Reading a minibinder interface on a SUKH-4 family immunity protein

A tyrosine on a helix stood at the centre of the target site, with hydrophobic side chains, two aspartates and an arginine around it. The target was a SUKH-4 family immunity protein from Actinomycetes, possibly a single domain of it, and its partner was a 71-residue minibinder. All structures and outcomes here were computed, and no affinity was measured.

Target sequence: MSEHRRSVARALAAPLDRLVVAEDRVVAPPSEIGAWGLAARERDALAGWGLPVVEECGLIGNFQQGASPELEAGGRRFYALGLFLEDEIGVDAESGEVRGIRVDDGDRVSFINSSAGRFVESAWRWYWVWKEVRELRFSIEQYDLIDDFLEFLVALDPPVGSSGSSFWRGMLMSWQS

Starting binder: SEVRGGFRLEVEPLGGGRYLVSVLPADSDRPELEAEVTEEQLRVIQKAFRLFGESVTPEQFARFVRLFLAR

In silico complex, binder last:
Amino acid sequence: MSEHRRSVARALAAPLDRLVVAEDRVVAPPSEIGAWGLAARERDALAGWGLPVVEECGLIGNFQQGASPELEAGGRRFYALGLFLEDEIGVDAESGEVRGIRVDDGDRVSFINSSAGRFVESAWRWYWVWKEVRELRFSIEQYDLIDDFLEFLVALDPPVGSSGSSFWRGMLMSWQS
Amino acid sequence: SEVRGGFRLEVEPLGGGRYLVSVLPADSDRPELEAEVTEEQLRVIQKAFRLFGESVTPEQFARFVRLFLAR
């Protein structure tokens, strides 16, 4: 097992608390998130662990930037979480699912994760996997590590594995562009 | 858009460790991309196809292949 693969295995197995980097995170302000119609554990994930804010890995939280915390697309309402590459990311106010929104592409809405908590965990683990895979650009080893991350995502959140759920796979193919 | 049955990746050996790779929409014989690649490059393209092929369009996959080969 390579050094990179061992590091990825550690990042996928570690408790989330050990993965959160205070300097690179943003958390939902309590004054805003209290009004969100989410389950308490989902609000706690967003307010505690938060989301990574590192543009190089395509993750940008905008809780601190959000003057307008809600989005509307396709007749649905979302609580805004930030950007991921060029997708606006939101929590569907009715279902609690996390979705990507492409307003410039006919208000296209795509599935990301079943819940905010699962998105928080996926994002922080991608943050650490990204640190390994960025050094292996366009190699077979890079895609082996991405495969390991995808296996983790599907185990964490099985709907990520369905053929109709393409956000994570599309992002993982294209993040280097 | 929906990818029904995915798209096709066709590989033709050219000899001397070279291969012609074609990315084709499932319902068309007109390739989105044709490229001559080495065996090492082919392995990367085939791995990416297994990981992403059912989740992306032939246009998206062809773009990936172009970027990969341009490096």
């Amino acid at each position: 097992m390579s050094e990179h693969r061992r590091s990825v295995a550690r990042a996928l197995a570690a408790p989330l608390d050990r993965l959160v980097v205070a300097e690179d995170r943003v958390v939902a302000p309590p004054s805003e998130i209290g009004a969100w119609g989410l389950a308490a554990r989902e609000r706690d994930a967003l307010a505690g662990w938060g989301l990574p804010v590192v543009e190089e890995c395509g993750l940008i939280g905008n809780f601190q930037q959000g003057a307008s915390p809600e989005l509307e697309a396709g007749g649905r309402r979302f609580y805004a979480l930030g950007l991921f590459l060029e997708d606006e990311i939101g929590v569907d106010a009715e279902s609690g699912e996390v979705r990507g929104i492409r307003v410039d592409d006919g208000d296209r809405v795509s599935f990301i994760n079943s819940s905010a908590g699962r998105f928080v965990e996926s994002a922080w683990r991608w943050y650490w996997v990204w640190k390994e895979v960025r050094e292996l650009r366009f190699s077979i080893e890079q895609y082996d590590l991405i495969d390991d991350f995808l296996e983790f995502l599907v185990a964490l959140d099985p709907p990520v594995g369905s053929s109709g759920s393409s956000f994570w796979r599309g992002m993982l193919m294209s993040w280097q562009s | 858009s929906e990818v029904r049955g995915g798209f096709r990746l066709e590989v033709e050996p050219l000899g001397g460790g070279r291969y012609l790779v074609s990315v084709l929409p499932a319902d068309s014989d007109r390739p989105e991309l044709e490229a001559e690649v080495t065996e090492e490059q082919l392995r990367v393209i085939q791995k990416a196809f297994r990981l992403f092929g059912e989740s992306v369009t032939p246009e998206q996959f062809a773009r990936f292949v172009r970027l990969f080969l341009a490096r």

In the starting model, both binder helices met that tyrosine, the target's Tyr143. The first also reached the target's Asp147 and Arg169, while the second lay against its Phe138. Throughout, residues numbered above 71 belong to the target and the others to the binder. Each round mutated the working design, meaning the best binder up to that point.

Round 1. F61L shortened a second-helix residue that only grazed the target's Met173. Predicted affinity diminished versus the starting binder, which remained the working design. The variant could not be placed reliably on the target, a result that so faint a contact did not explain.

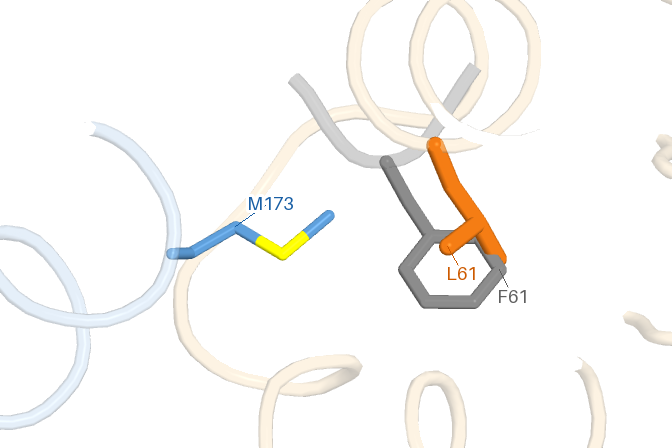
F61L beside the target's Met173, with the old side chain in gray, the new one in orange and the target in blue. In every panel, a dashed line is a polar contact in that particular model; the text follows the consensus of the predictions, so the two can differ.

Round 2. S55A changed a serine resting on the target's Ser166 and Arg169, and R71Q changed the terminal residue beside Phe138. Carrying both, the modelled complex appeared more stable, and this became the working design. Both new residues kept the old partners, and Phe61 settled against Met173. Alanine's preference for helices may have helped, but neither mutation was tested alone.

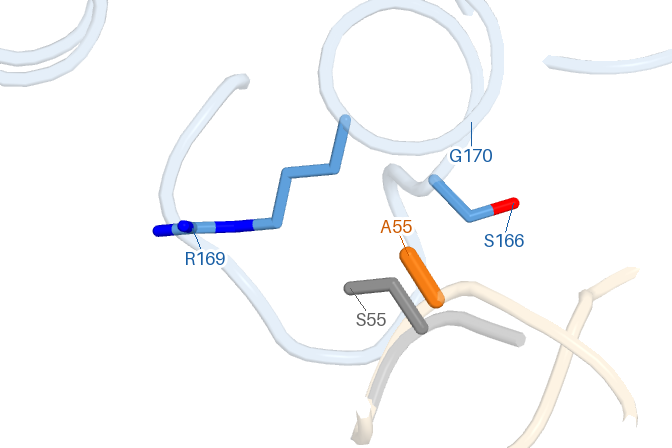
S55A with the target's Ser166, Arg169 and Gly170.

Round 3. F7M, in a strand, and G53A, in the first helix, replaced residues with no consistent target contact. With both present, the binder's hold was predicted to tighten greatly, and both were carried forward. Neither new residue engaged the target, and Phe61 lost its packing against Met173, so contacts did not explain the gain. Replacing glycine may have steadied the helix, although F7M could also have contributed.

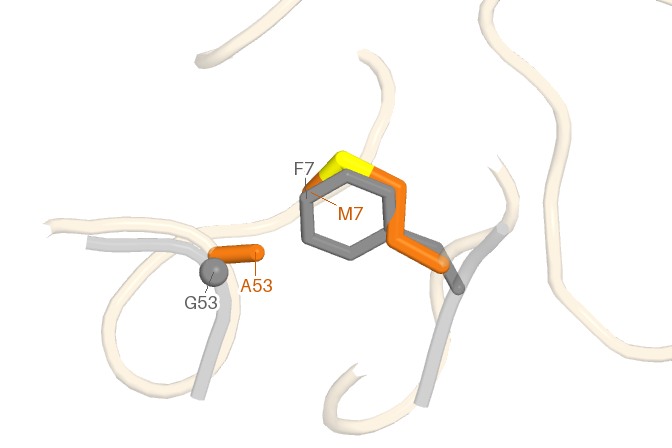
F7M and G53A, with no target residue near enough to draw.

Round 4. K47H replaced a lysine that formed salt bridges with the target's Asp144 and Asp147. F52W enlarged a ring nestled among Tyr143, Ile146, Arg169, Leu172 and Met173. Once both were in the sequence, predicted affinity was far lower, and they were dropped. No dependable bound structure emerged, and lost charge pairing, crowding or both could have been responsible.

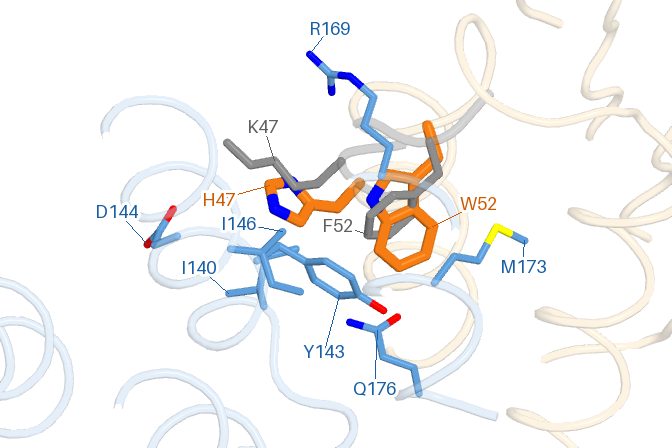
K47H and F52W with target residues including Tyr143, Asp144, Arg169 and Met173.

Round 5. F52S put a small polar residue in place of that same ring, between the target's Tyr143 and Met173. Applied alone, it yielded a far looser predicted binder and was rejected. The model gave no trustworthy placement, suggesting that the interface depended on filling this largely hydrophobic pocket.

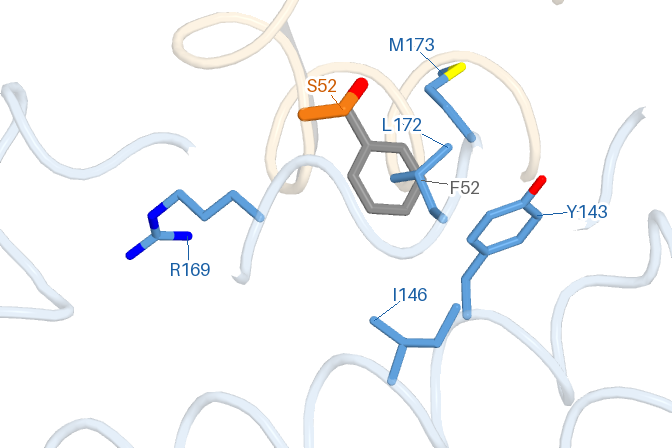
F52S among the target's Tyr143, Ile146, Arg169, Leu172 and Met173.

Round 6. R43Q removed the charge from a first-helix residue that merely brushed the target's Ile140. By prediction, it left the binder holding about as tightly, so the working design stood. Glutamine made equally slight contact, as might be expected of a peripheral position.

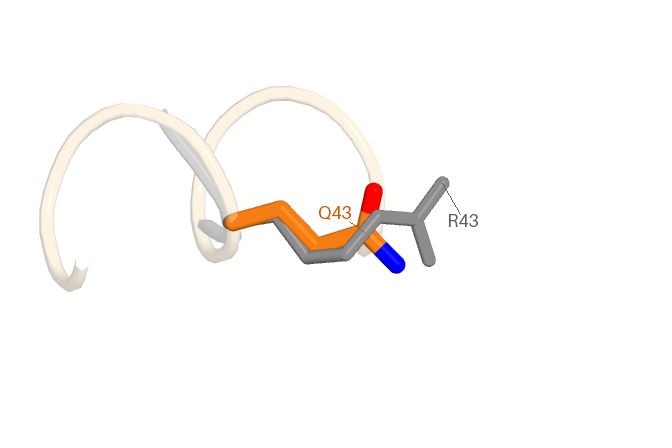
R43Q, with no target residue close enough to show.

Round 7. V44F enlarged a valine lying against the target's Ile140 and Tyr143, while F64K replaced a ring touching Phe138, Tyr143 and Met173. Computed affinity diminished sharply, and neither was kept. The binding geometry became uncertain. Excess bulk at 44 and a charge among hydrophobic neighbours at 64 were both plausible causes.

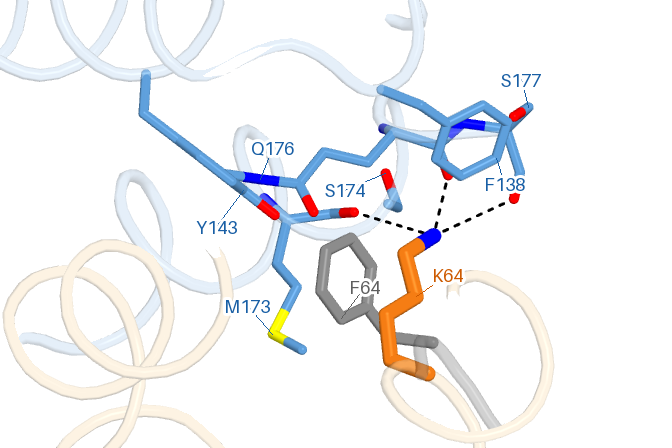
F64K with target residues including Phe138, Tyr143 and Met173.

Round 8. F68M exchanged a second-helix ring that leaned on the target's Phe138. Carrying it, the modelled complex appeared more stable, and the mutation joined the working design. Met68 still touched Phe138, and Val44 regained a contact with Ser139 seen in the starting model. Flexible methionine perhaps let the helices settle more comfortably while preserving hydrophobic contact.

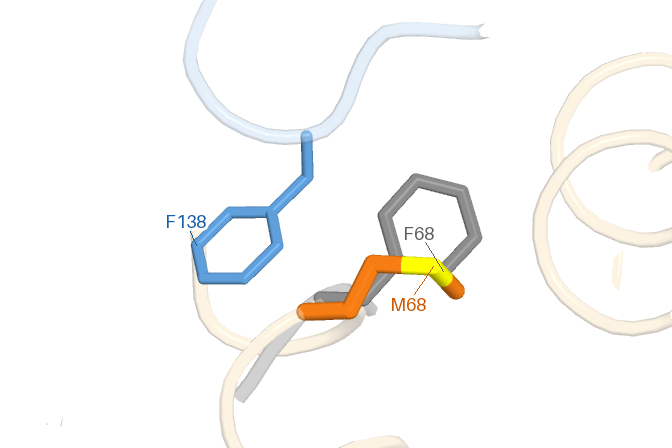
F68M beside the target's Phe138.

Round 9. V44S altered the valine against the target's Ser139, Ile140 and Tyr143. L51T shortened a leucine that touched Tyr143 and Asp147 and hydrogen-bonded through its backbone to Arg169. With both present, the hold was predicted to loosen greatly, and the pair was discarded. No convincing complex remained. Either substitution could have stripped nonpolar cover from Tyr143, and threonine is also a poor helix former.

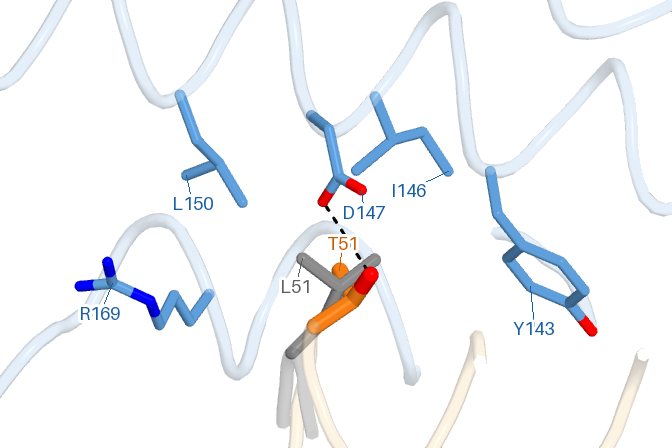
L51T with the target's Tyr143, Ile146, Asp147, Leu150 and Arg169.

Round 10. L51M and F52L changed neighbours that both touched the target's Tyr143, with Phe52 also reaching Ile146 and Leu172. Once they were introduced, expected affinity was much lower, and the working design stayed as it was. The variant had no reliable placement. Both replacements were hydrophobic, so shape apparently mattered at one position or both.

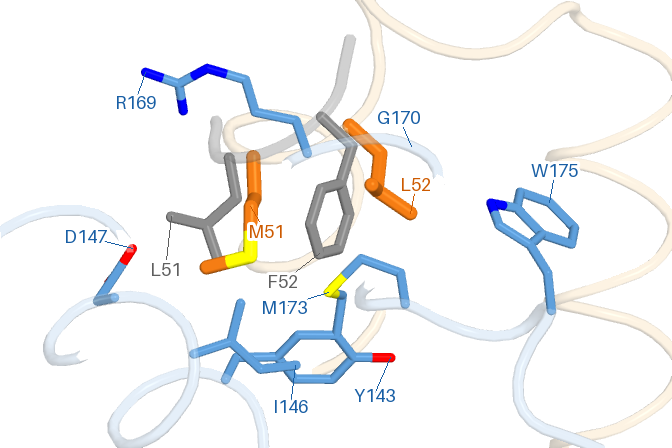
L51M and F52L with target residues including Tyr143, Ile146, Asp147 and Met173.

Round 11. F52Y added a hydroxyl to the ring in the target's pocket beside Ile146. Applied to this binder, it yielded looser predicted binding and was not retained. Tyr52 kept most of the old partners and hydrogen-bonded to Gln176, but lost Ile146. Elsewhere, Lys47, Ala48 and Phe64 gained packing contacts while Val44 left Ser139. The hydroxyl probably shifted the ring, at a cost the new contacts did not repay.

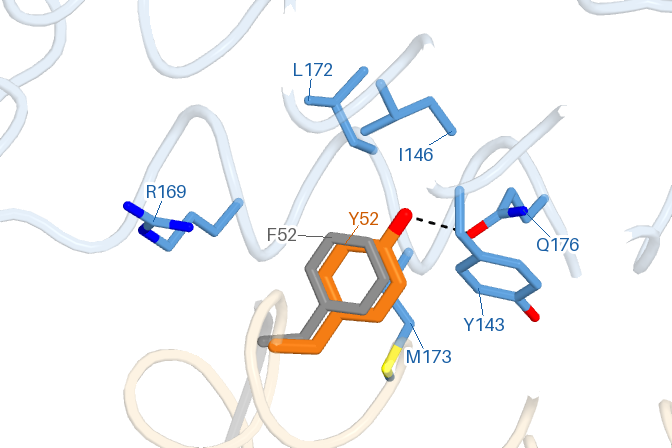
F52Y among the target's Tyr143, Ile146, Arg169, Leu172, Met173 and Gln176.

Round 12. A55S restored serine beside the target's Ser166 and Arg169, and A70N changed a residue with no lasting target contact. The pair left predicted binding about as tight and was not adopted. Ser55 had the same partners, and Asn70 stayed clear. Position 55 thus seemed to accept either small residue, a caution against crediting S55A alone for round 2.

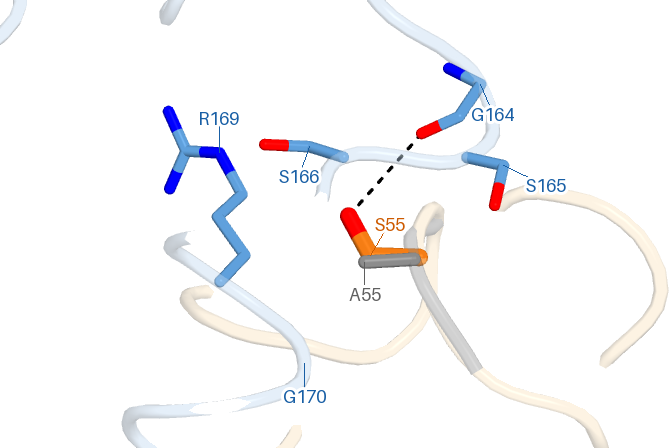
A55S with target residues including Ser166, Arg169 and Gly170.

Round 13. K47A removed the lysine paired with the target's Asp144 and Asp147, and F52H replaced the pocket phenylalanine with a smaller, polar ring. Predicted affinity diminished steeply, and both were set aside. The bound arrangement was unresolved. Lost salt bridges and poorer hydrophobic filling were likely causes but could not be separated.

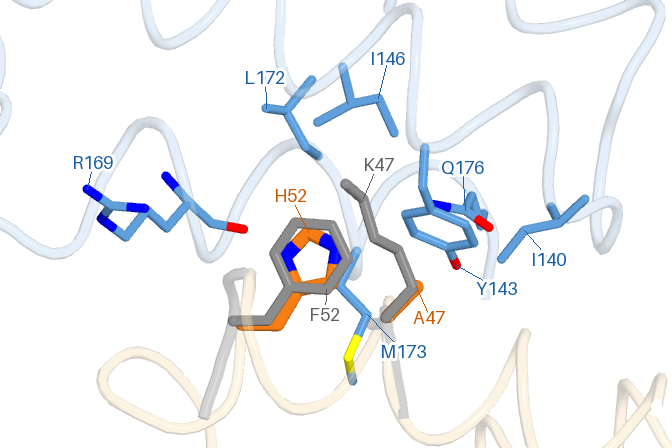
K47A and F52H with target residues including Ile140, Tyr143, Ile146 and Met173.

Round 14. L67N replaced a leucine touching the target's Phe138 and Ser177. Carrying it, the modelled complex appeared about as stable as the working design, which kept leucine. Asn67 gave up the packing but hydrogen-bonded to Ser177, apparently an even trade.

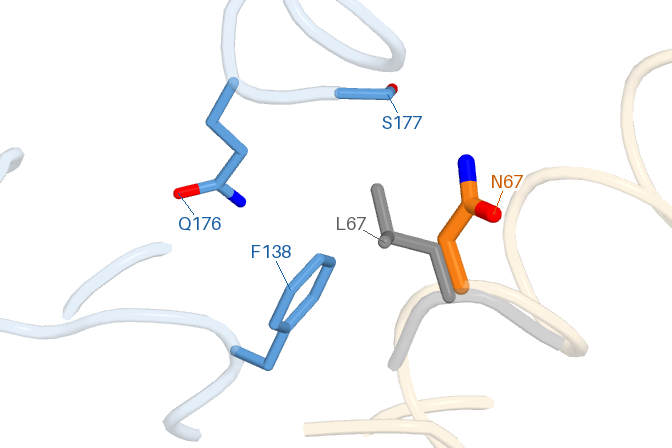
L67N with the target's Phe138, Gln176 and Ser177.

Round 15. F52M swapped the pocket ring for a flexible chain, and L67Y enlarged the leucine by the target's Phe138 and Ser177. With both present, the hold was expected to loosen greatly, and neither was carried forward. Met52 touched only Met173. Tyr67 kept Phe138 and hydrogen-bonded to Arg137, while Ala48 met Tyr143 and Lys47 lost its packing against Asp147. An underfilled pocket seemed the likeliest cause, though L67Y could have shared the blame.

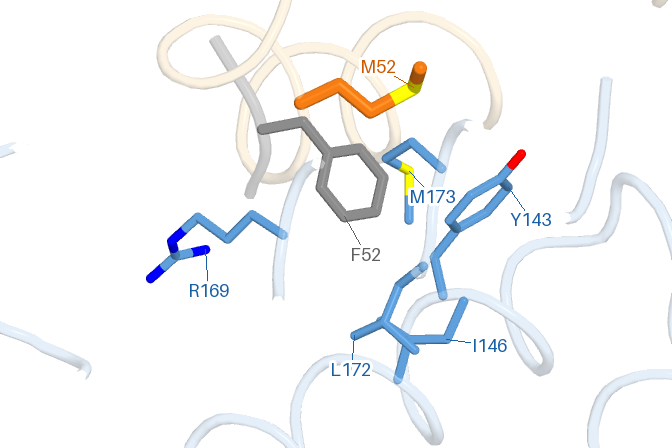
F52M among the target's Tyr143, Ile146, Arg169, Leu172 and Met173.

Round 16. K47D reversed the charge facing the target's Asp144 and Asp147, and L67V shortened the leucine beside Phe138 and Ser177. Once both were in place, computed affinity was far lower, and they were rejected. No credible binding mode emerged. Repulsion between aspartates was a reasonable explanation, but valine's effect was not tested separately.

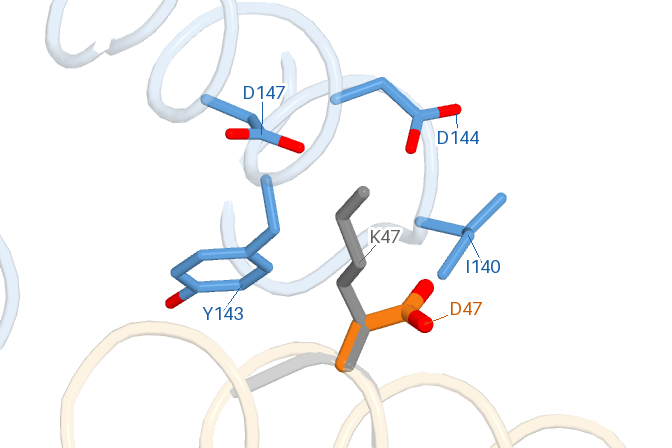
K47D laid onto the working design's pose, with the target's Ile140, Tyr143, Asp144 and Asp147.

Round 17. F52E replaced the ring between the target's Tyr143 and Met173 with an acid, and Q71V changed the terminal contact with Phe138. Applied together, they yielded a much looser predicted binder and were dropped. The complex could not be modelled with confidence. Burying a charge in the pocket was probably costly, although Q71V's share remained unknown.

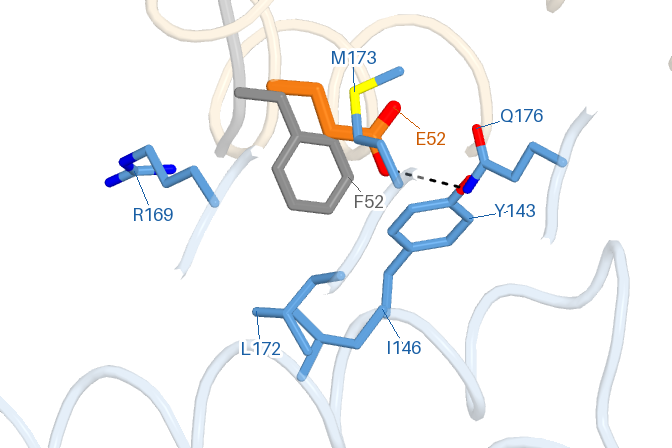
F52E among the target's Tyr143, Ile146, Arg169, Leu172, Met173 and Gln176.

The best design overall came from round 8 and carried F7M, G53A, S55A, F68M and R71Q. Its interface was modelled confidently, and its predicted binding was far better than the starting binder's.

Final binder: SEVRGGMRLEVEPLGGGRYLVSVLPADSDRPELEAEVTEEQLRVIQKAFRLFAEAVTPEQFARFVRLMLAQ

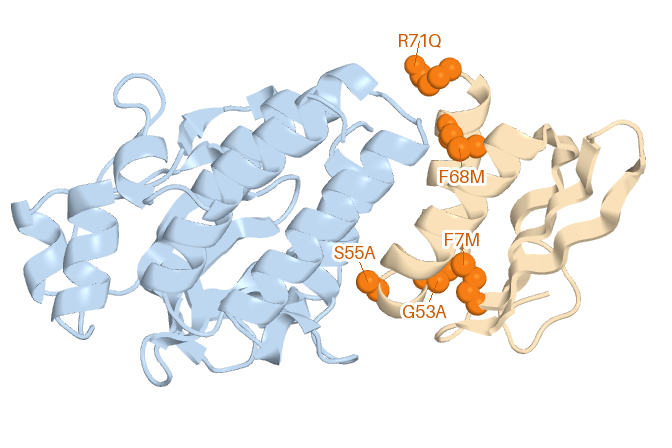
The whole final complex, with the target in pale blue, the binder in pale orange and the side chains that differ from the start as orange spheres.

Above all, the predictions favored phenylalanine at binder position 52, filling the target pocket of Tyr143, Ile146, Arg169, Leu172 and Met173. They also favored a positive Lys47 facing the two aspartates, with hydrophobic Val44, Leu51 and Phe64 around Tyr143, although these positions were changed only in paired mutations. Beside the target's Phe138, methionine was preferred to phenylalanine at 68. The Met7 and Ala53 pair helped without direct contact, while positions 43, 55 and 67 tolerated some polar replacements. The changes to avoid, by these predictions, were any of the tested substitutes for Phe52 and, less certainly, loss of the positive charge at 47 or polar and oversized side chains in the hydrophobic group around Tyr143.